User: The target is oligoribonuclease from Bacillaceae: MSQRDSKDHVNKKEAAKKEPTYNKSELVTNANAAFNVSPEVVVGALNSFEKEIFTVDEVKSAINKFMKRKV
The starting nanobody, numbered sequentially rather than by an antibody scheme, is: QVQLQESGGGLVQAGGSLRLSCAASGSTYSFALMGWYRQAPGKEREFVAAINLVGITNYADSVKGRFTISRDNAKNTVYLQMNSLKPEDTAVYYCAVKALTATPREYWGQGTQVTVSS

Structure prediction before any mutation:
């Protein structure tokens, strides 16, 4: 399944609207206020994805994975 | 234009509880941070509680353990459950939010009065 589609583009077709989505610019600018991390953390966490639109859950998971470290 | 409507204030006896609500309208986007501030007569406005988009909360020391902040992102609404209220909690409570946009904006409600009597 390709990641190139813009499912948010067709949100008017169905009543399956589940979660708001955000572009990287919005997420990076709001990194501290929204996620309590620096903008650089959001950039790093999201840089492996080939898409520009994310849900909060996707960003939270990406940040957690990015910041995961050995004890 | 974002408009914030606080509700749930009023008069309550010490030891009682109130739940404040603040609904944001006029926007299709969510808020990076939602919170509550308060101002008693003759004092500066002070921070009470905030909750970010992923549910991380922060509280003023004076309310920890007694107040609980929560949010409903689908409704763009933030709540403040206030338990074990004391007369020193008497103040006008203001809702404040920061928009999750490329140019973040801060919006404030008009305030709701909370009065705690002995």
């Amino acid at each position: 399944m390709s990641q190139r589609d813009s499912k948010d583009h067709v949100n008017k077709k169905e009543a399956a609207k589940k979660e708001p989505t955000y572009n990287k610019s919005e997420l990076v600018t709001n990194a501290n206020a929204a996620f309590n991390v620096s903008p650089e953390v959001v950039v790093g966490a999201l840089n492996s994805f080939e898409k520009e639109i994310f849900t909060v859950d996707e960003v939270k998971s990406a940040i957690n994975k990015f910041m995961k470290r050995k004890v | 234009q974002v408009q914030l409507q606080e509700s749930g204030g009023g008069l309550v006896q010490a030891g009682g509880s109130l739940r404040l609500s603040c609904a944001a309208s006029g926007s299709t986007y969510s808020f990076a941070l939602m919170g509550w501030y308060r101002q008693a007569p003759g004092k500066e406005r002070e921070f009470v509680a905030a909750i970010n988009l992923v549910g991380i909360t922060n509280y003023a020391d004076s309310v920890k353990g007694r107040f609980t902040i929560s949010r409903d992102n689908a409704k763009n609404t933030v709540y403040l459950q206030m338990n074990s209220l004391k007369p020193e909690d008497t103040a006008v409570y203001y809702c404040a939010v920061k928009a999750l946009t490329a140019t973040p904006r801060e919006y404030w409600g008009q305030g709701t009065q909370v009065t705690v009597s002995s």

Advisor: All structures and outcomes here are computed predictions, untested by experiment.

User: Does S30A/A32V/G55D/T101G give better predicted affinity than the starting design?

Advisor: No, poorer. The model cannot place this binder reliably. Originally, its S30 hydrogen-bonds to target Y22, A32 rests against target N30, A33 and A34, and the T101 backbone bonds to target N30; G55 has no stable contact. Losing a hydroxyl or crowding position 32 could hurt, but neither is tested alone.

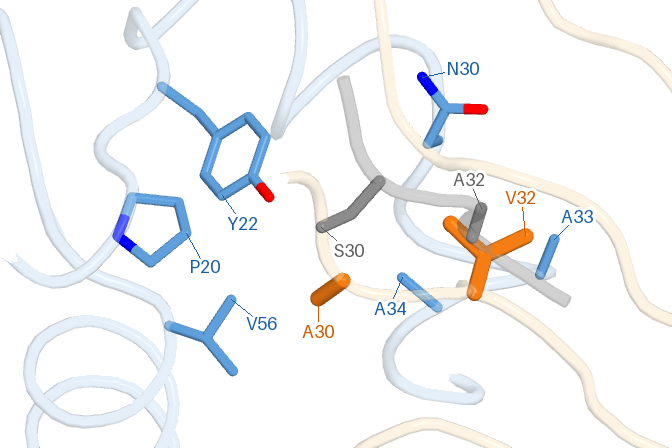
A32V and S30A near target Y22, N30 and A34, with old side chains gray, new ones orange and target residues blue. Throughout, dashed lines are the polar contacts of just the one model drawn; the text follows the consensus of the predictions, so the two can differ.

User: Could N52F/L53M/V54M/P104Q cost the binder some of its grip?

Advisor: Yes, the predicted grip loosens sharply, leaving no dependable pose. In the starting CDR2, N52 and L53 hydrogen-bond to the target's A34 backbone, while L53 and V54 together cover target F35, V56 and K60. P104 meets target T29. Rebuilding three neighbouring contact residues may spoil the fit.

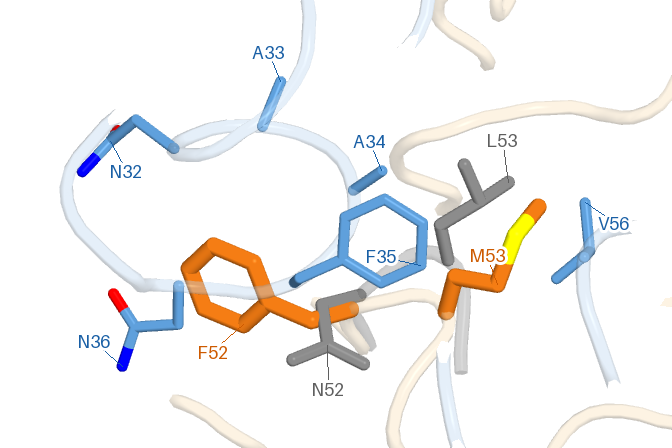
L53M and N52F near target A34, F35 and V56.

User: Is the V54W design going to bind worse?

Advisor: No, about equally in the prediction. Tryptophan keeps valine's contacts with target F35 and K60, reaches target I63 and adds a backbone bond to target A34. There seems to be room for the ring, but no net benefit.

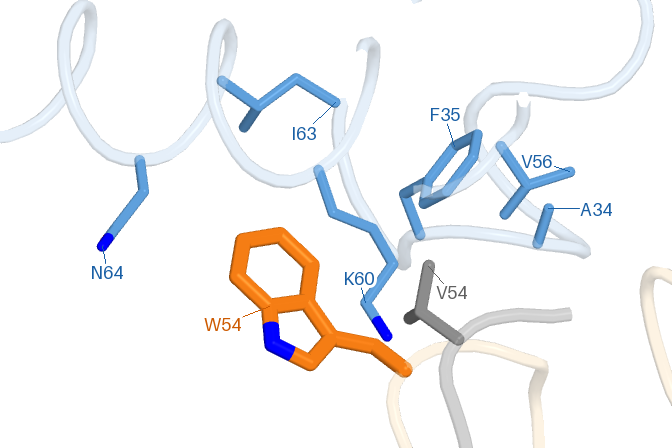
V54W near target F35, K60 and I63.

User: I only have budget for improvements. Does N52D qualify?

Advisor: It doesn't; predicted binding falls steeply, with no trustworthy pose. The binder's N52 hydrogen-bonds to the target's A34 backbone. Aspartate has a similar shape but is charged and cannot donate a hydrogen bond, which probably explains the loss.

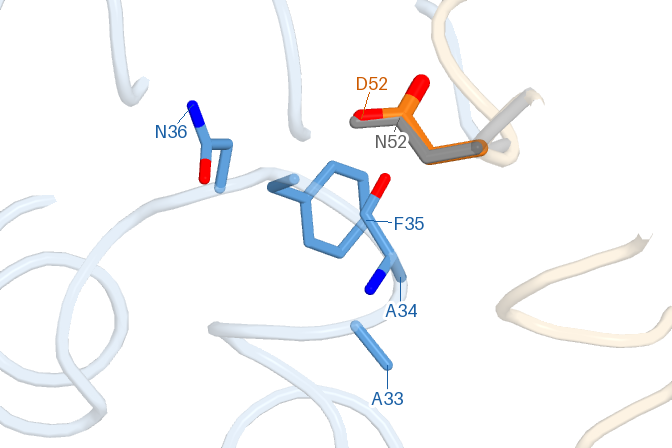
N52D, laid onto the earlier pose, near target A34 and N36.

User: Classify V54I as affinity-enhancing, affinity-reducing or neutral.

Advisor: Affinity-enhancing, as modelled, so it becomes the current lead. Isoleucine touches target F35 and K60 just as valine does. Its extra carbon may fit more snugly between the aromatic ring and the lysine's hydrocarbon stem.

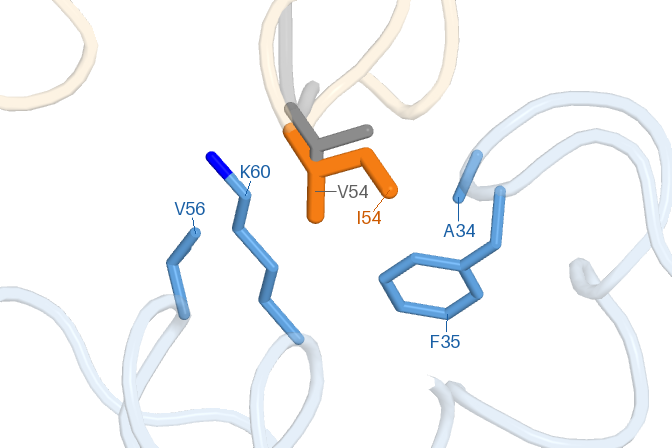
V54I near target F35 and K60.

User: Does L100I give better affinity than the current lead?

Advisor: No, poorer predicted affinity. Both side chains lie against target Y22 and N30, so the contacts don't explain it. Branching nearer the backbone may suit this CDR3 less well.

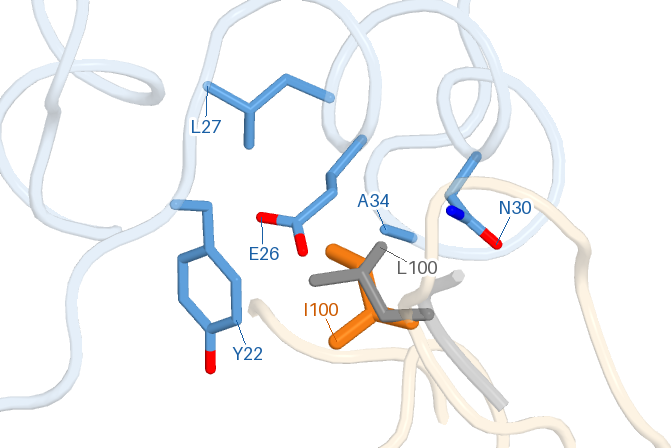
L100I near target Y22 and N30.

User: Could L33F/P104Y weaken the grip?

Advisor: Yes, the modelled grip loosens. Phenylalanine only grazes target A33, as leucine does, and tyrosine gives up proline's contact with target T29. Neither ring finds a useful new surface.

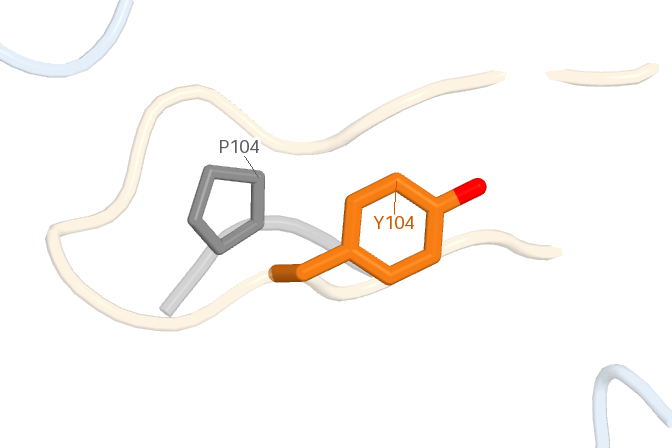
P104Y, with the old binder laid onto the new pose and no target residue close enough to draw.

User: Will S30I/I54L/I56V/T101S bind worse?

Advisor: Yes, it is predicted to. The binder's I30 reaches target P20 and V56 and bonds through its backbone to target Y22, but loses serine's packing there. L54 and S101 preserve their predecessors' contacts, and V56 remains peripheral. No single cause stands out.

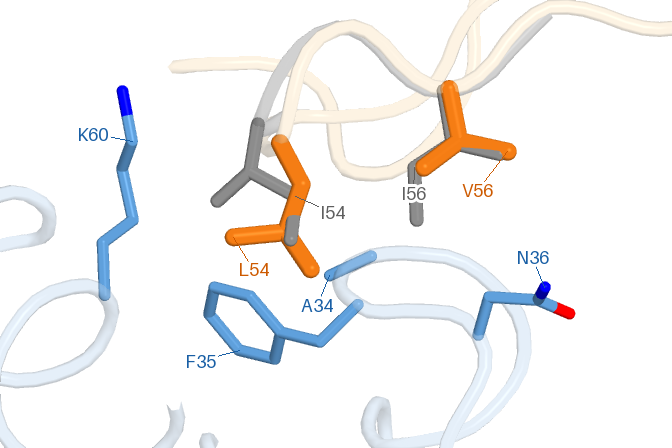
I54L and I56V near target F35, N36 and K60, with the old binder laid onto the new pose.

User: Does Y29K earn a place in my budget?

Advisor: It does; predicted binding goes up, making this the current lead. Tyrosine has no lasting contact, whereas lysine lies along target P20 and Y22, hydrogen-bonds to the target's T21 backbone and forms a salt bridge with target E26. A long, positively tipped chain appears to suit this loop and its acidic neighbour.

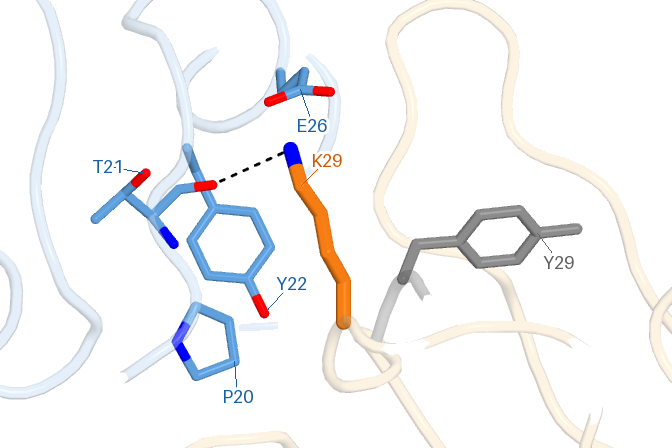
Y29K near target P20, T21, Y22 and E26, with the old binder laid onto the new pose.

User: How would you classify I56G?

Advisor: Neutral in the prediction, so the current lead stays. Isoleucine only brushes target F35 and N36, and glycine makes no stable contact, suggesting that this hydrophobic side chain contributes little.

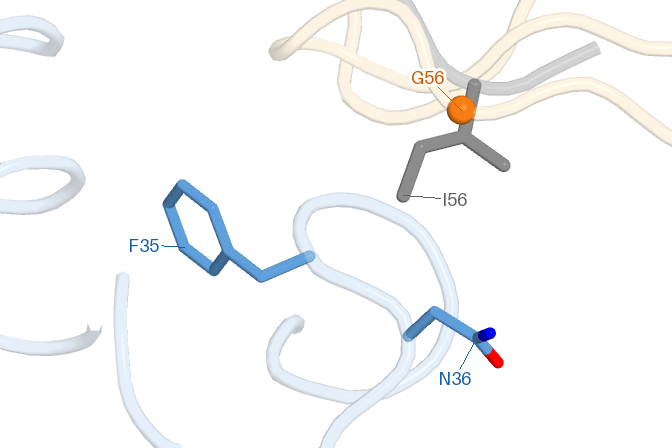
I56G near target F35 and N36.

User: Does L33T/A102V improve on the current lead's affinity?

Advisor: Yes, predicted affinity is better, and both substitutions carry forward. Where leucine skims target A33, threonine hydrogen-bonds to its backbone. Valine, like alanine, lightly touches target S25, E26 and T29. Elsewhere, binder S30 and L53 gain packing against target Y22, while K29 loses its T21 and Y22 contacts. The new bond may help, but its share is uncertain.

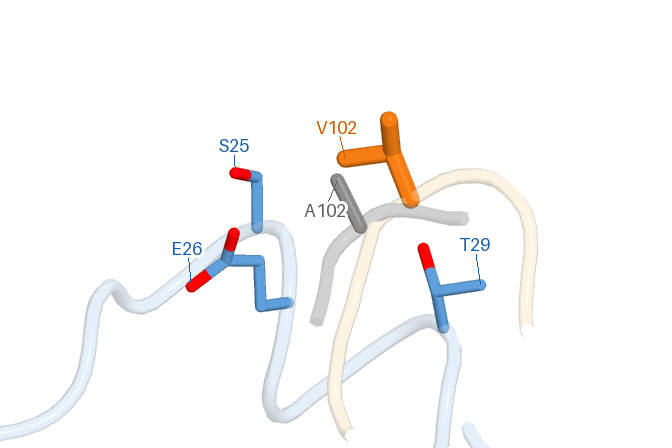
A102V near target S25, E26 and T29.

User: Could T28N/S30L/I56S/L100I cost some grip?

Advisor: No, the predicted grip tightens, and this becomes the current lead. Binder L30 trades serine's packing on target Y22 for a backbone bond to it and contact with target V56. S56 turns a glancing contact into a hydrogen bond with target N36, N28 edges toward target K18 and P20, and I100 keeps leucine's partners. K29 regains its T21 and Y22 contacts, though T33 and N52 lose their bonds to the target backbone. Since L100I hurts alone earlier, it may just be a passenger.

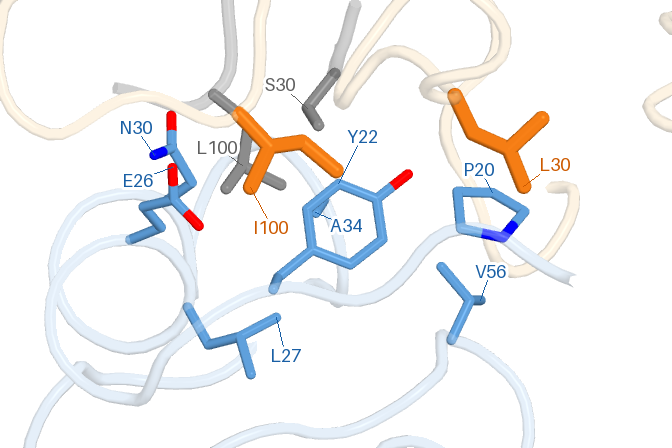
L100I and S30L near target Y22, E26, N30 and V56.

User: Is N52G/L53I/I54G/T101I going to bind worse?

Advisor: Yes, far worse in the model, with no reliable placement. The glycines remove binder side chains that contact target A34, F35, N36 and K60. The isoleucines replace residues whose backbones bond to target A34, K60 and N30. Stripping CDR2 is a plausible cause, though not isolated.

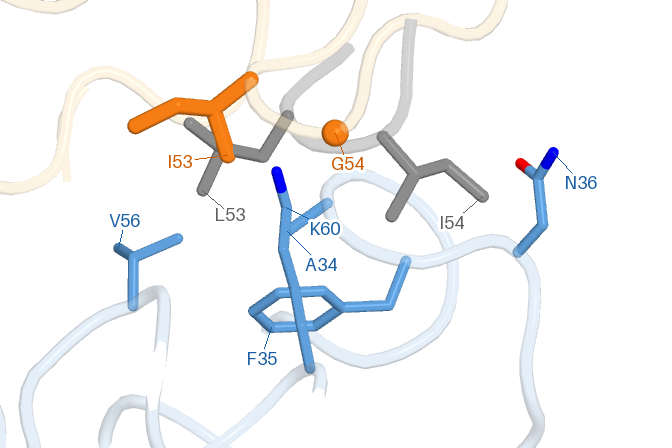
L53I and I54G, laid onto the earlier pose, near target A34, F35, V56 and K60.

User: Does P104G qualify as an improvement?

Advisor: It doesn't; predicted binding is flat. Neither proline nor glycine holds a contact here now. Binder K98 gains a hydrogen bond to target N30, without evident benefit.

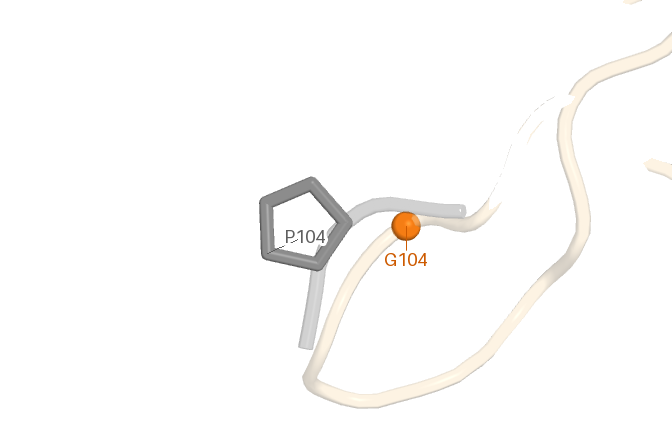
P104G, with no target residue close enough to draw.

User: Is G55D/P104G enhancing, reducing or neutral?

Advisor: Neutral, as computed. Neither position engages the target before or after. With P104G neutral alone, the aspartate seems tolerated, probably because it stays off the interface.

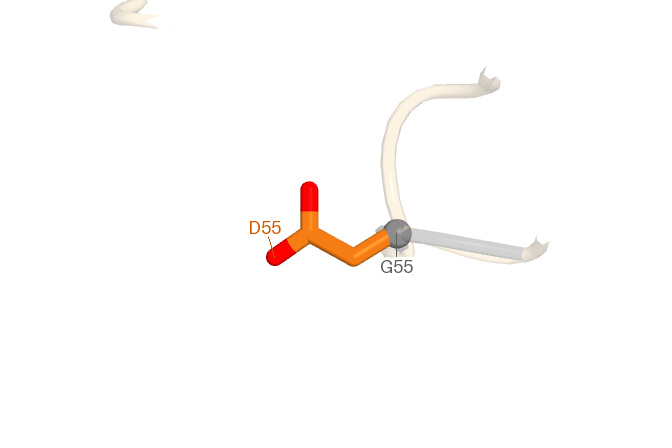
G55D, with no target residue close enough to draw.

User: Does A32S/S56E give better affinity than the current lead?

Advisor: No, much poorer predicted affinity. Binder S32 still meets target A33 and A34, and E56 still bonds to target N36, but N52 and I54 lose their N36 contacts. Glutamate may displace those neighbours, or a hydroxyl may sit badly against the two alanines.

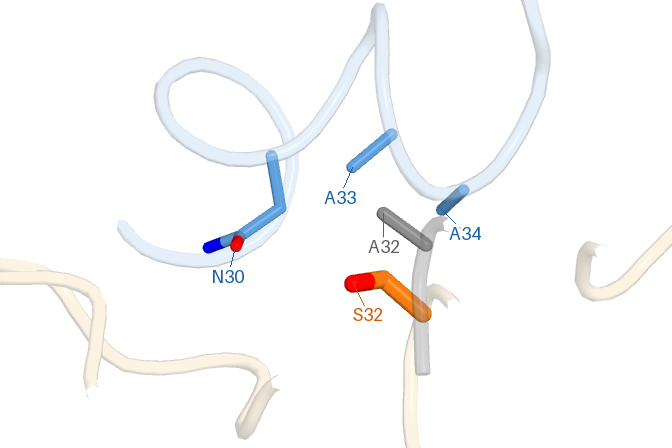
A32S near target N30, A33 and A34.

User: Could L53Y/I54T loosen the grip?

Advisor: Yes, the predicted grip loosens greatly, and the pose becomes uncertain. Binder L53 and I54 cover the largely nonpolar patch around target A34, F35 and V56. Tyrosine may be too bulky at 53, and threonine too small and polar at 54.

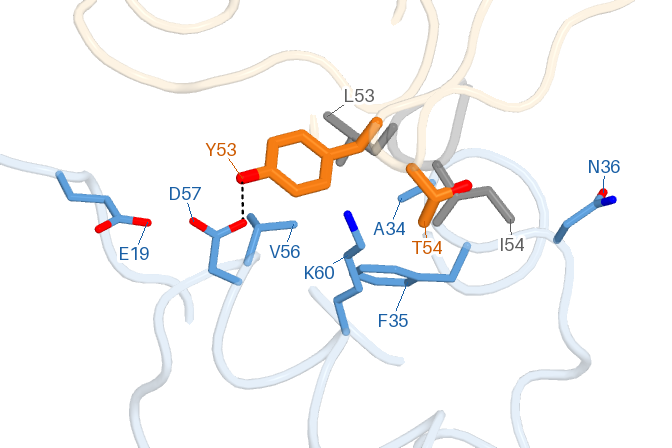
L53Y and I54T near target A34, F35, V56 and K60.

User: Will K29Y/L30S/S56T/K98E bind worse?

Advisor: Yes, far worse, by prediction. Reverting the binder's 29 and 30 removes the bond to target T21 and the contact with target V56. T56 loses serine's bond to target N36, and N52 and I54 also let go of it. E98 merely grazes target A33, where lysine has no stable contact. These losses probably add up.

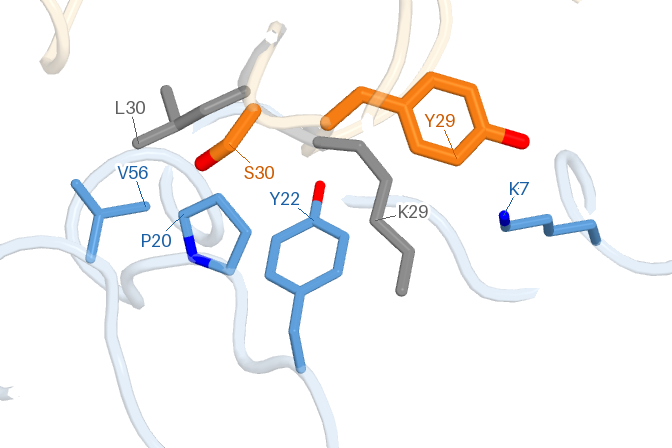
K29Y and L30S near target P20, Y22 and V56, with the old binder laid onto the new pose.

User: Is L30I/N52R worth my budget?

Advisor: It isn't; predicted binding drops sharply. Binder I30 keeps leucine's contacts and adds target P20. Arginine gives up asparagine's bond to target N36 and bonds to target N32 instead, while binder L53 loses its backbone pairing with target A34 and I54 leaves target K60. The long arginine may push CDR2 out of place, though it is not tested alone.

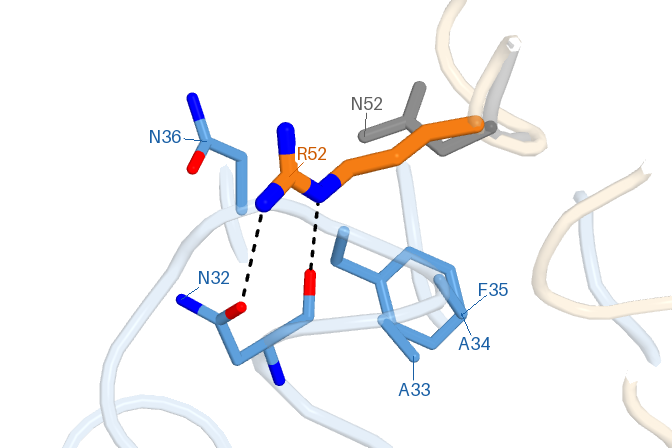
N52R near target N32, A33, A34 and N36.

User: Which design is best overall, and what does this target want?

Advisor: The best carries T28N/Y29K/S30L/L33T/V54I/I56S/L100I/A102V and is predicted to bind far better than the start, in a confidently modelled pose: QVQLQESGGGLVQAGGSLRLSCAASGSNKLFATMGWYRQAPGKEREFVAAINLIGSTNYADSVKGRFTISRDNAKNTVYLQMNSLKPEDTAVYYCAVKAITVTPREYWGQGTQVTVSS

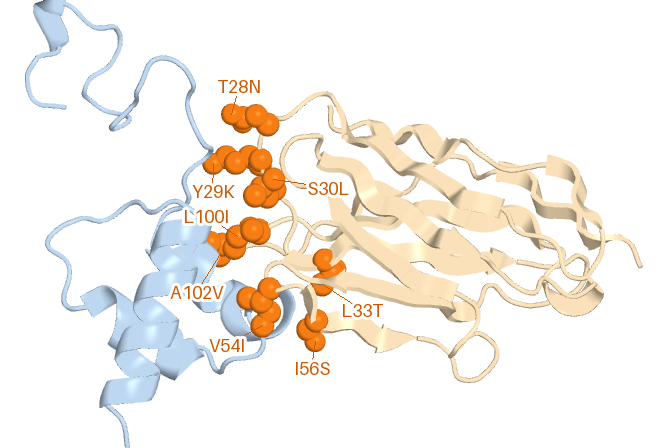
The final complex, with the target pale blue, the binder pale orange and changed side chains as orange spheres.

The predictions favor a closely fitted CDR2: asparagine at 52 beside target A34 and N36, leucine at 53 against target A34, F35 and V56, and isoleucine at 54 against target F35 and K60. Serine at 56 adds a bond to target N36.

In CDR1, they favor lysine at 29 along target T21 and Y22, with the clearest support coming from its single substitution. Leucine at 30, alanine at 32 and threonine at 33 are supported only in combinations. CDR3 meets the helix carrying target S25, E26 and N30 through aliphatic residues at 100 and 102 and the backbone of T101; leucine beats isoleucine at 100 when compared alone.

Binder positions 55 and 104 offer little to gain. The predictions argue against aspartate at 52, wholesale changes across 52 to 54, and substitutions that disturb the bonds around target A34 and N36, even when they bring new contacts.